Fitting a minibinder to a charged surface on an Aquimarina protein

Arginine and lysine pose a double problem for a binder: their tips are charged, but their long stems are greasy. This site, on a DUF4468 domain-containing protein from Aquimarina algiphila, mixes several of them with hydrophobic side chains and exposed backbone. An 88-residue minibinder has to accommodate all of these at once.

The target sequence is MKNYLFILAAFFCILMNAQQTPASSPVEFNQTTNKILLNQFVRTALKNTVSEESINGNKYYEEDYRVANIFVDDVVIGEYPVRYNGFHDEIEVMEGNKVSALLPKKNVKVVFDEYIYKTLNDDVDARKKSYFIDFQNGKNVSLILKARKKIKRAAQPHSGLGGSIPANFYEDYKYYIKDKSGDLTKIKLKKKEVLAVLKDKKTEIEKFASSKKLSFKKKEDLIKIIDYYNTL

The starting binder is MSKRERHIEALKRQVEALKKRLDNPDEAIKLFERALDRYVKDGFSENQLDYLESLYYPLSRGPEEQKKDVLKQVIEQMEELIAQLEAE

Computed backbone of the complex, before any changes:
């Protein structure tokens, strides 16, 4: 199933490049142009450190690379295998054997079928941008996730030795609901908090969630509830 | 000396300063943070500033035991940037 989607996406990209033609070699020109555009916004991804190799878990939202369309300032950059590094707040982009880091400095969108990564002003320092996940693909009201990873070390109550404490990557996930004007309201995944933000359709949403046996506490179910909200 | 040549020299001085602080990465991080502020005033391009900030963030945000290894990689990438700028 997913292999067919990748093949179709590659086919459409080839056709679009051929349609934008003043050059004698449109496919080669467009590939060169896309590489030049991408290289303006990336650095080489950092290799794992020796101490990272001893940390349990991983630093990614989804560890496997998946093909997505990349846009920077609304300019099409291209279709690449990517994954989100929540520890460094970077999109890792695979180009053959090279892995690059796409930084959240400009207006970046990384588009999958199910969701998009987008850069928004950071919730702690509005002068900076960070990556957020939009599960409604930028439509009306959206569930938004800031999917950061952090390192937590085990406490040392019994040993008193500092040098060999196990460490883990852990999820420092923050959820928001984005309204029609683009304003973010921070939430926990709880019925009370979601309904307080979506109160104009509370009865309809409660009925829908009950009839479909959807939980406000599960991200995947909340996505469906907000999809329904947007039809009303 | 041209603006570009001044920028290359500033980056070279920074690389040397970071190399001297491999055993004190917290000092190197503070030095790099101050250098980023100077680069803004010295007229580095937006893309160059974004690139240099991209090296700073993983260095400054990681746990202490990773900082030396990350600093070595930062230095290597800055040297690659300098070489690219010299070749242009």
């Amino acid at each position: 199933m997913k292999n067919y989607l990748f093949i179709l996406a590659a086919f459409f990209c080839i056709l679009m490049n051929a349609q934008q033609t003043p050059a004698s070699s449109p496919v080669e020109f467009n590939q060169t142009t896309n590489k030049i555009l991408l290289n303006q916004f990336v650095r080489t991804a950092l290799k794992n450190t020796v101490s990272e190799e001893s940390i349990n878990g991983n630093k990614y939202y989804e560890e496997d690379y998946r093909v997505a369309n990349i846009f920077v300032d609304d300019v099409v950059i291209g279709e690449y295998p990517v994954r989100y590094n929540g520890f460094h707040d970077e999109i890792e982009v695979m180009e053959g054997n090279k892995v690059s880091a796409l930084l959240p400095k400009k207006n970046v969108k990384v588009v999958f079928d199910e969701y998009i990564y987008k850069t928004l002003n950071d919730d702690v320092d509005a002068r900076k941008k960070s990556y957020f996940i939009d599960f409604q693909n930028g439509k009306n009201v959206s569930l938004i996730l800031k999917a950061r990873k952090k390192i937590k070390r085990a406490a040392q109550p019994h040993s008193g030795l500092g040098g060999s404490i196990p460490a883990n990557f852990y999820e420092d996930y923050k959820y928001y609901i984005k309204d029609k004007s683009g304003d973010l309201t921070k939430i926990k995944l709880k019925k009370k908090e979601v309904l307080a933000v979506l109160k104009d359709k509370k009865t309809e949403i409660e009925k829908f969630a009950s009839s479909k046996k959807l939980s406000f506490k599960k991200k995947e179910d909340l996505i469906k509830i907000i999809d329904y909200y947007n039809t009303l | 000396m041209s603006k570009r040549e001044r920028h290359i020299e500033a980056l070279k001085r920074q690389v040397e300063a970071l190399k001297k602080r491999l055993d004190n990465p917290d000092e190197a991080i503070k030095l790099f943070e101050r250098a980023l502020d100077r680069y803004v005033k010295d007229g580095f391009s937006e893309n160059q500033l974004d690139y240099l900030e991209s090296l700073y963030y993983p260095l400054s945000r990681g746990p202490e035991e990773q900082k030396k290894d990350v600093l070595k990689q930062v230095i290597e990438q800055m040297e690659e940037l300098i070489a690219q700028l010299e070749a242009e």

Every structure and effect described here is a model's prediction, untested by experiment.

The first mutant puts arginine in place of the binder's Ser54, and it is disfavored by the calculation. This helix 3 serine packs against the target's Arg43 and Leu103, its backbone hydrogen-bonding to Arg43. The mutant cannot be placed reliably, perhaps because it brings a long cation up against another.

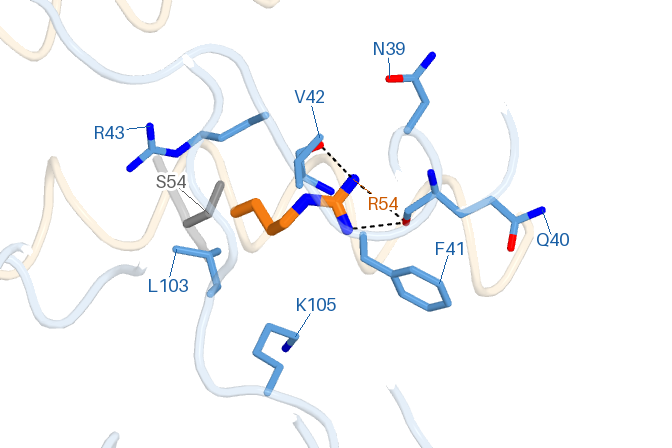
Arginine in place of Ser54 near target Arg43 and Leu103, with the old side chain gray, the new one orange and target residues blue. Only one of the repeated predictions is pictured each time, with dashes for its possible hydrogen bonds; the description keeps to bonds found in a majority of the models.

Arginine in place of Tyr51, with serine in place of Gln77 on helix 4, outperforms the start in silico by a wide margin and becomes the working design. Arg51 packs on the target's Arg43, as tyrosine did. Ser77 gives up a hydrogen bond to the backbone of target Thr44, while the binder's Glu80 gains one to that threonine. The shorter side chain may make room for this exchange.

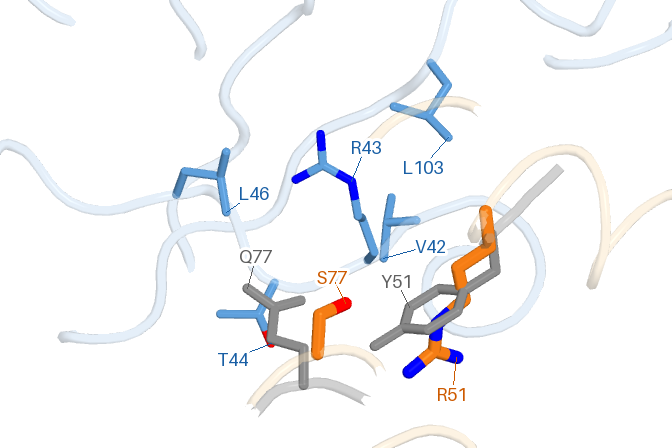
Arginine in place of Tyr51 and serine in place of Gln77, near target Arg43 and Thr44.

Glycine in place of Ser54, with glutamate in place of Asp69, is strongly disfavored. The serine hydrogen-bonded to target Arg43, and the aspartate rested on target Thr49. No dependable pose emerges. Glycine removes a hydroxyl and tends to loosen helices, though either mutation could be responsible.

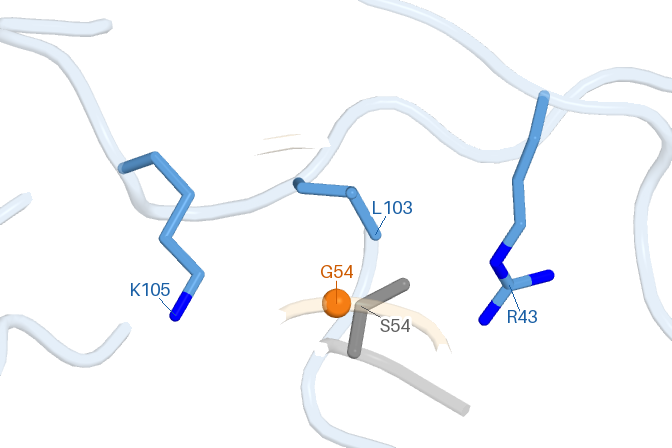
Glycine in place of Ser54, near target Arg43 and Leu103.

Lysine in place of Glu9 and methionine in place of Pro58 together underperform badly, leaving the pose uncertain. Glu9, on helix 1, has no lasting target contact, whereas Pro58 fits against the target's Leu46 and His88. Losing that compact ring is the likelier cause.

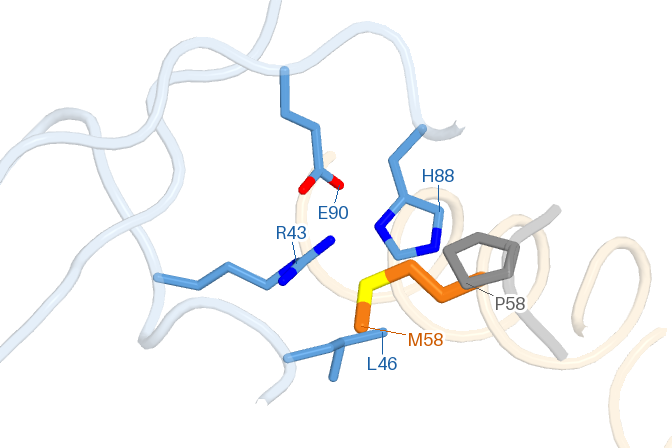
Methionine in place of Pro58, overlaid on the earlier pose near target Leu46 and His88.

Tyrosine in place of Arg51, a reversion, underperforms the working design. Both pack on target Arg43. The binder's Glu53 regains a salt bridge to target Lys105, but Glu65 loses a backbone hydrogen bond to target Ser51. Arginine thus helps in this background, for reasons the local contacts leave unclear.

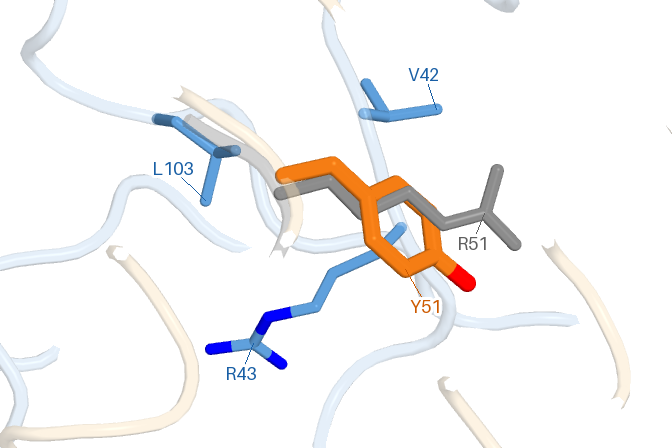
Tyrosine in place of Arg51, beside target Arg43 and Leu103.

Tyrosine in place of Arg51 again, now with serine in place of Gly62 and methionine in place of Gln66, is favored, and all three are carried forward. Gln66 hydrogen-bonded to target Glu52. Methionine keeps the packing there and reaches the target's Phe87 and Ile151, natural partners for a flexible, nonpolar chain. Tyr51 now touches target Leu103 too, while the loop residue Ser62 only grazes target His88. Since tyrosine alone did worse, Met66 is the plausible contributor, although it is not isolated.

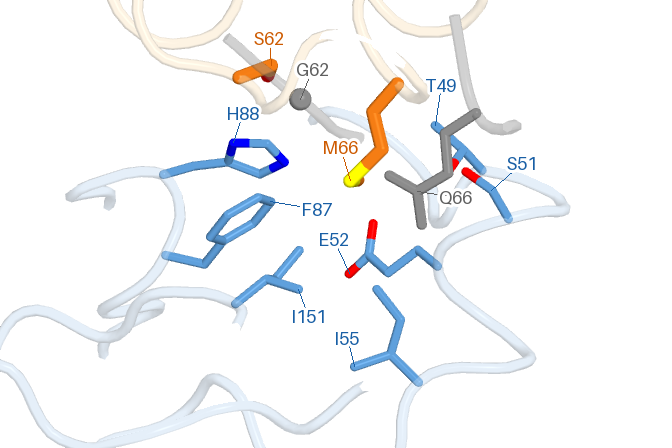
Methionine in place of Gln66 and serine in place of Gly62, near target Glu52, Phe87, His88 and Ile151.

The calculation strongly disfavors glutamine in place of Glu46 combined with alanine in place of Met66. Neutral glutamine drops a salt bridge to target Lys106, and alanine still touches target Glu52 but falls short of Phe87 and Ile151. Both losses may matter.

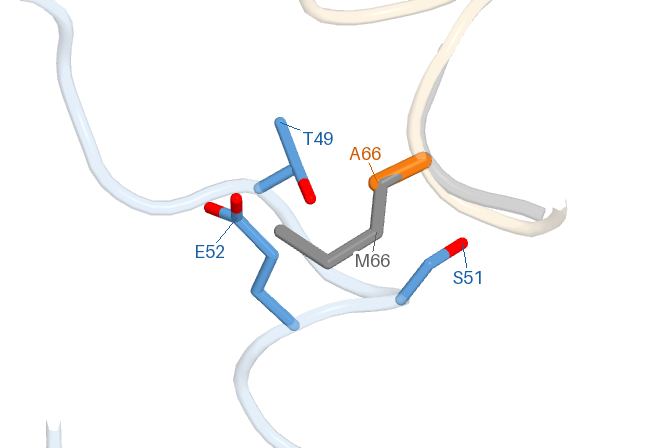
Alanine in place of Met66 near target Glu52, with the old binder overlaid on the new pose.

Glutamates in place of Asp50 and Pro58, with glutamine in place of Asp69, underperform severely. The old residues packed, respectively, on the target's Leu103 and Lys105, Leu46 and His88, and Thr49. The mutant has no trustworthy pose, but a charge beside that Leu46 is a reasonable suspect.

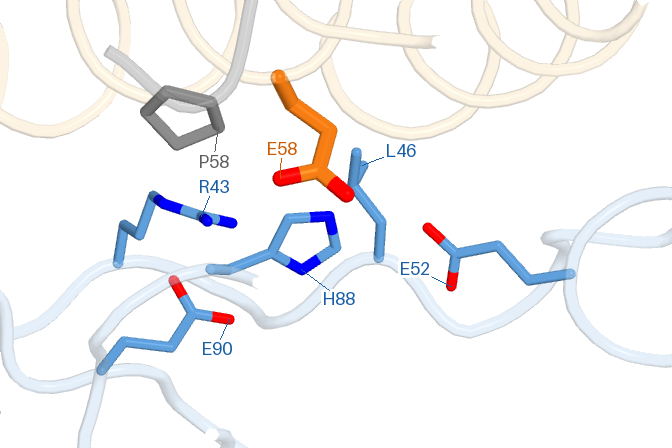
Glutamate in place of Pro58, near target Leu46 and His88.

Arginine in place of Leu55 is heavily disfavored. Leucine lies against target Arg43, whereas arginine hydrogen-bonds to the backbone of target Thr44. The binder shifts, and Ser54 loses its backbone bond to Arg43. Nonpolar packing appears to be worth more here than the new polar link.

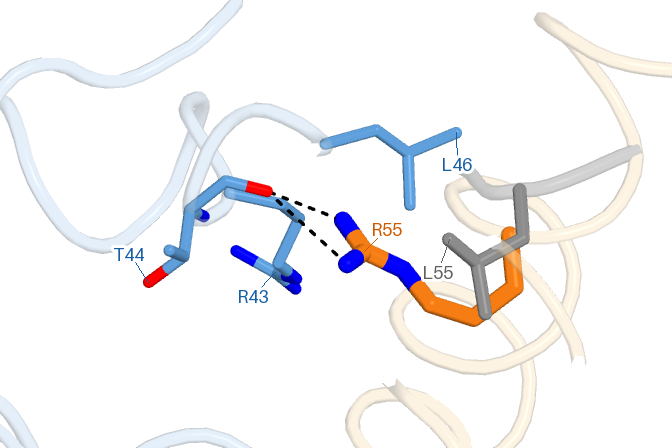
Arginine in place of Leu55 near target Arg43 and Thr44, with the old binder overlaid on the new pose.

Serine in place of Glu53 outperforms the working design and succeeds it. The glutamate formed a salt bridge with target Lys105, and serine makes no steady contact. Instead, the binder's Asp50 takes over the bridge and Asn47 hydrogen-bonds to the same lysine, while Glu46 loses its bridge to target Lys106. Removing one partner seems to free Lys105 for a better arrangement.

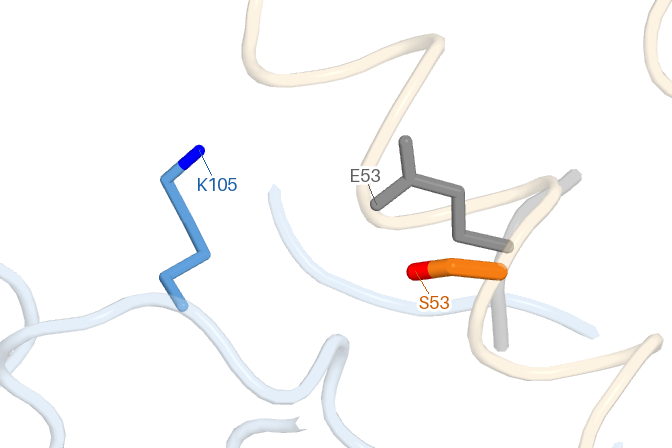
Serine in place of Glu53, beside target Lys105.

Serine in place of Glu46, threonine in place of Tyr51 and phenylalanine in place of Gln73 underperform by a large margin, with no reliable pose. Glu46 was only brushing the target. However, threonine offers less surface than tyrosine for target Arg43 and Leu103, and phenylalanine cannot reproduce glutamine's hydrogen bond to the backbone of target Lys47.

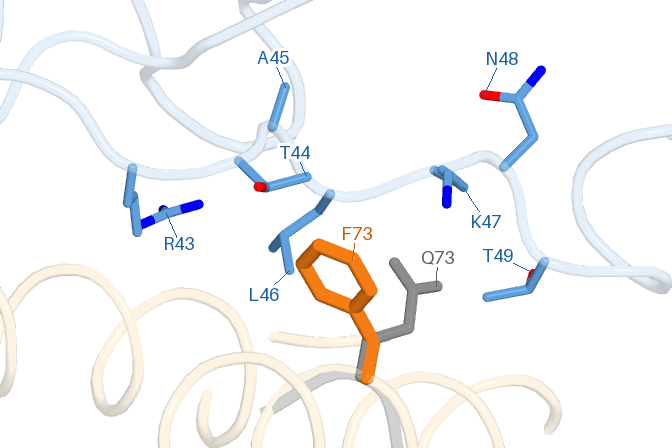
Phenylalanine in place of Gln73, overlaid on the earlier pose near target Lys47.

A mutant with valine in place of Leu55, leucine in place of Tyr57 and glutamate in place of Asp69 is strongly disfavored. Valine still touches target Arg43, and Glu69 adds hydrogen bonds to the target's Val50 and Ser51. Leu57 keeps tyrosine's packing on target Lys128 but loses its hydrogen bond to Asp125. That loss, or valine's poorer fit in a helix, may outweigh the gains.

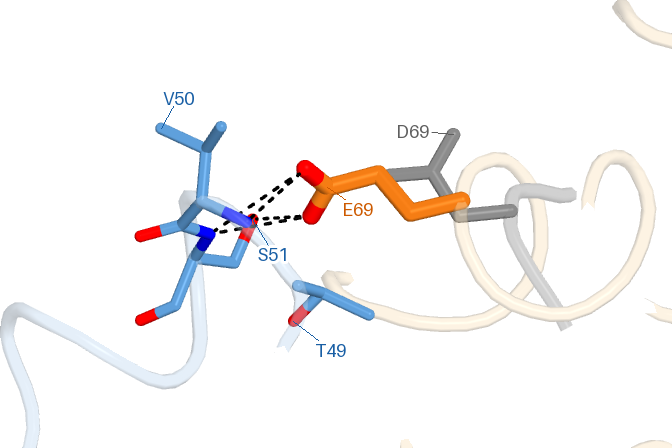
Glutamate in place of Asp69, near target Thr49, Val50 and Ser51.

Glutamate in place of Tyr57, with phenylalanine in place of Glu65, underperforms in silico. Glu57 forms salt bridges with the target's Lys128 and Arg148, but gives up the Asp125 bond and approaches the like-charged Asp89. Phe65 trades a bridge to target Arg153 for packing on its Ser51, Ile55 and Ala167. Either trade could be the costly one.

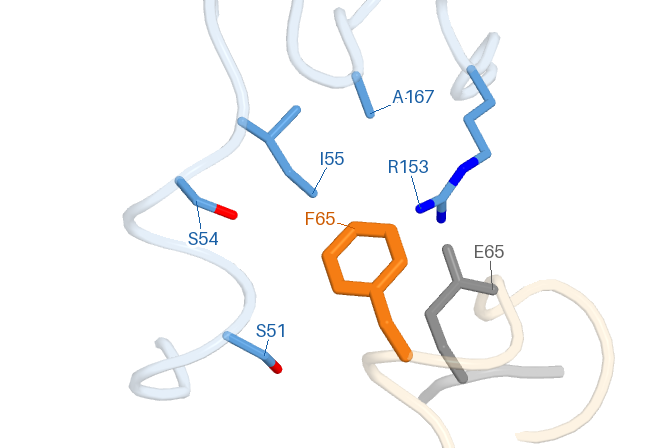
Phenylalanine in place of Glu65, near target Ser51, Ile55, Arg153 and Ala167.

Isoleucine in place of Glu46 is sharply disfavored. Neither residue does more than skim the target, yet the binder's Asn47 and Asp50 lose their bonds to target Lys105, and Asn47 also lets go of the target's Gln40 backbone. The acid may support this network indirectly, by offsetting nearby positive charge.

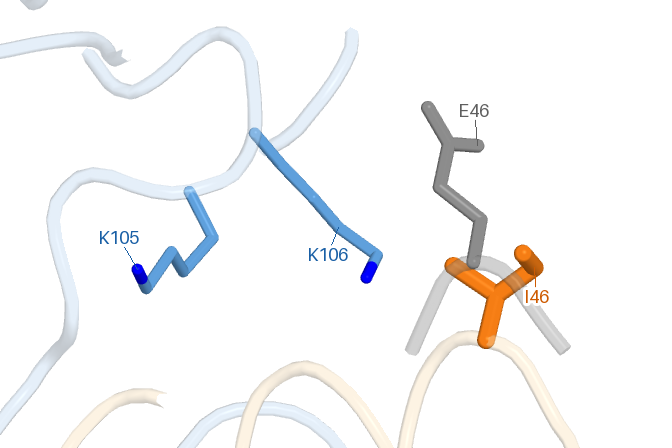
Isoleucine in place of Glu46, near target Lys105 and Lys106.

Aspartate in place of Tyr51 underperforms greatly. It gains a salt bridge to target Lys105, but Asp50 loses its own, and the ring's packing on target Arg43 and Leu103 disappears. A short acid seems a poor substitute for that broad surface.

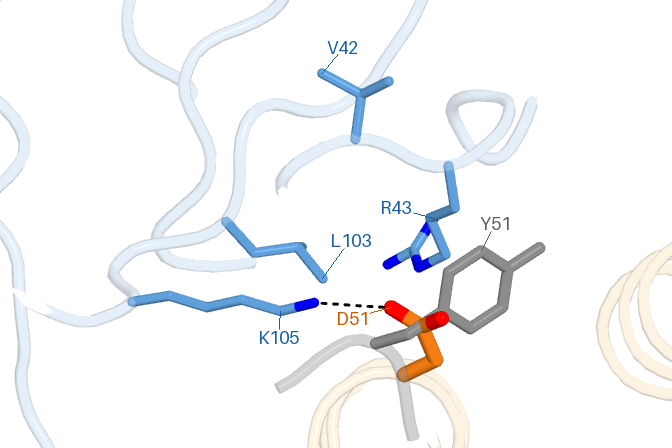
Aspartate in place of Tyr51, near target Arg43, Leu103 and Lys105.

The best design is the mutant that introduced Ser53, which also differs from the start at Ser62, Met66 and Ser77. It far outperforms the start in silico, with a confidently predicted interface.

Its sequence is MSKRERHIEALKRQVEALKKRLDNPDEAIKLFERALDRYVKDGFSENQLDYLSSLYYPLSRSPEEMKKDVLKQVIESMEELIAQLEAE

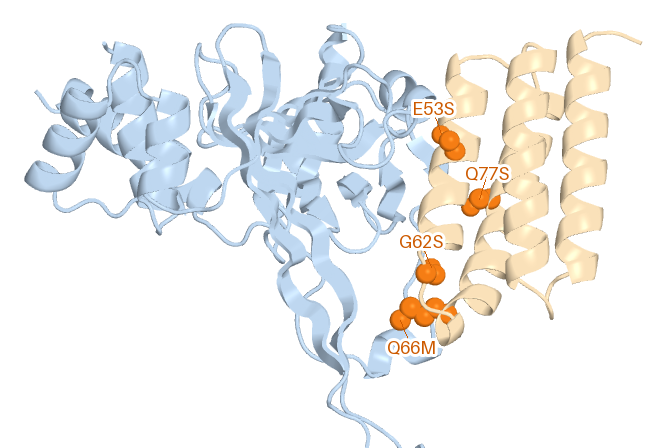
The final complex, with the target pale blue, the binder pale orange and side chains that differ from the start as orange spheres.

On helix 3, the predictions favor a long or aromatic side chain at 51, serine at 54 and leucine at 55 around the target's Arg43, and Pro58 against its Leu46 and His88. Target Lys105 is best served by the binder's Asn47 and Asp50, with an acid at 46 and serine at 53. On helix 4, the favored design puts Met66 against target Phe87 and Ile151, and uses Gln73 and Glu80 to hydrogen-bond to target Lys47 and Thr44. The binder's Tyr57 and Glu65 also look worth keeping, although, like Pro58, Met66 and Gln73, they were only changed alongside other residues.

The calculations argue against arginine at 54 or 55, aspartate at 51 and isoleucine at 46. More broadly, they discourage buying a new salt bridge or hydrogen bond at the cost of existing packing.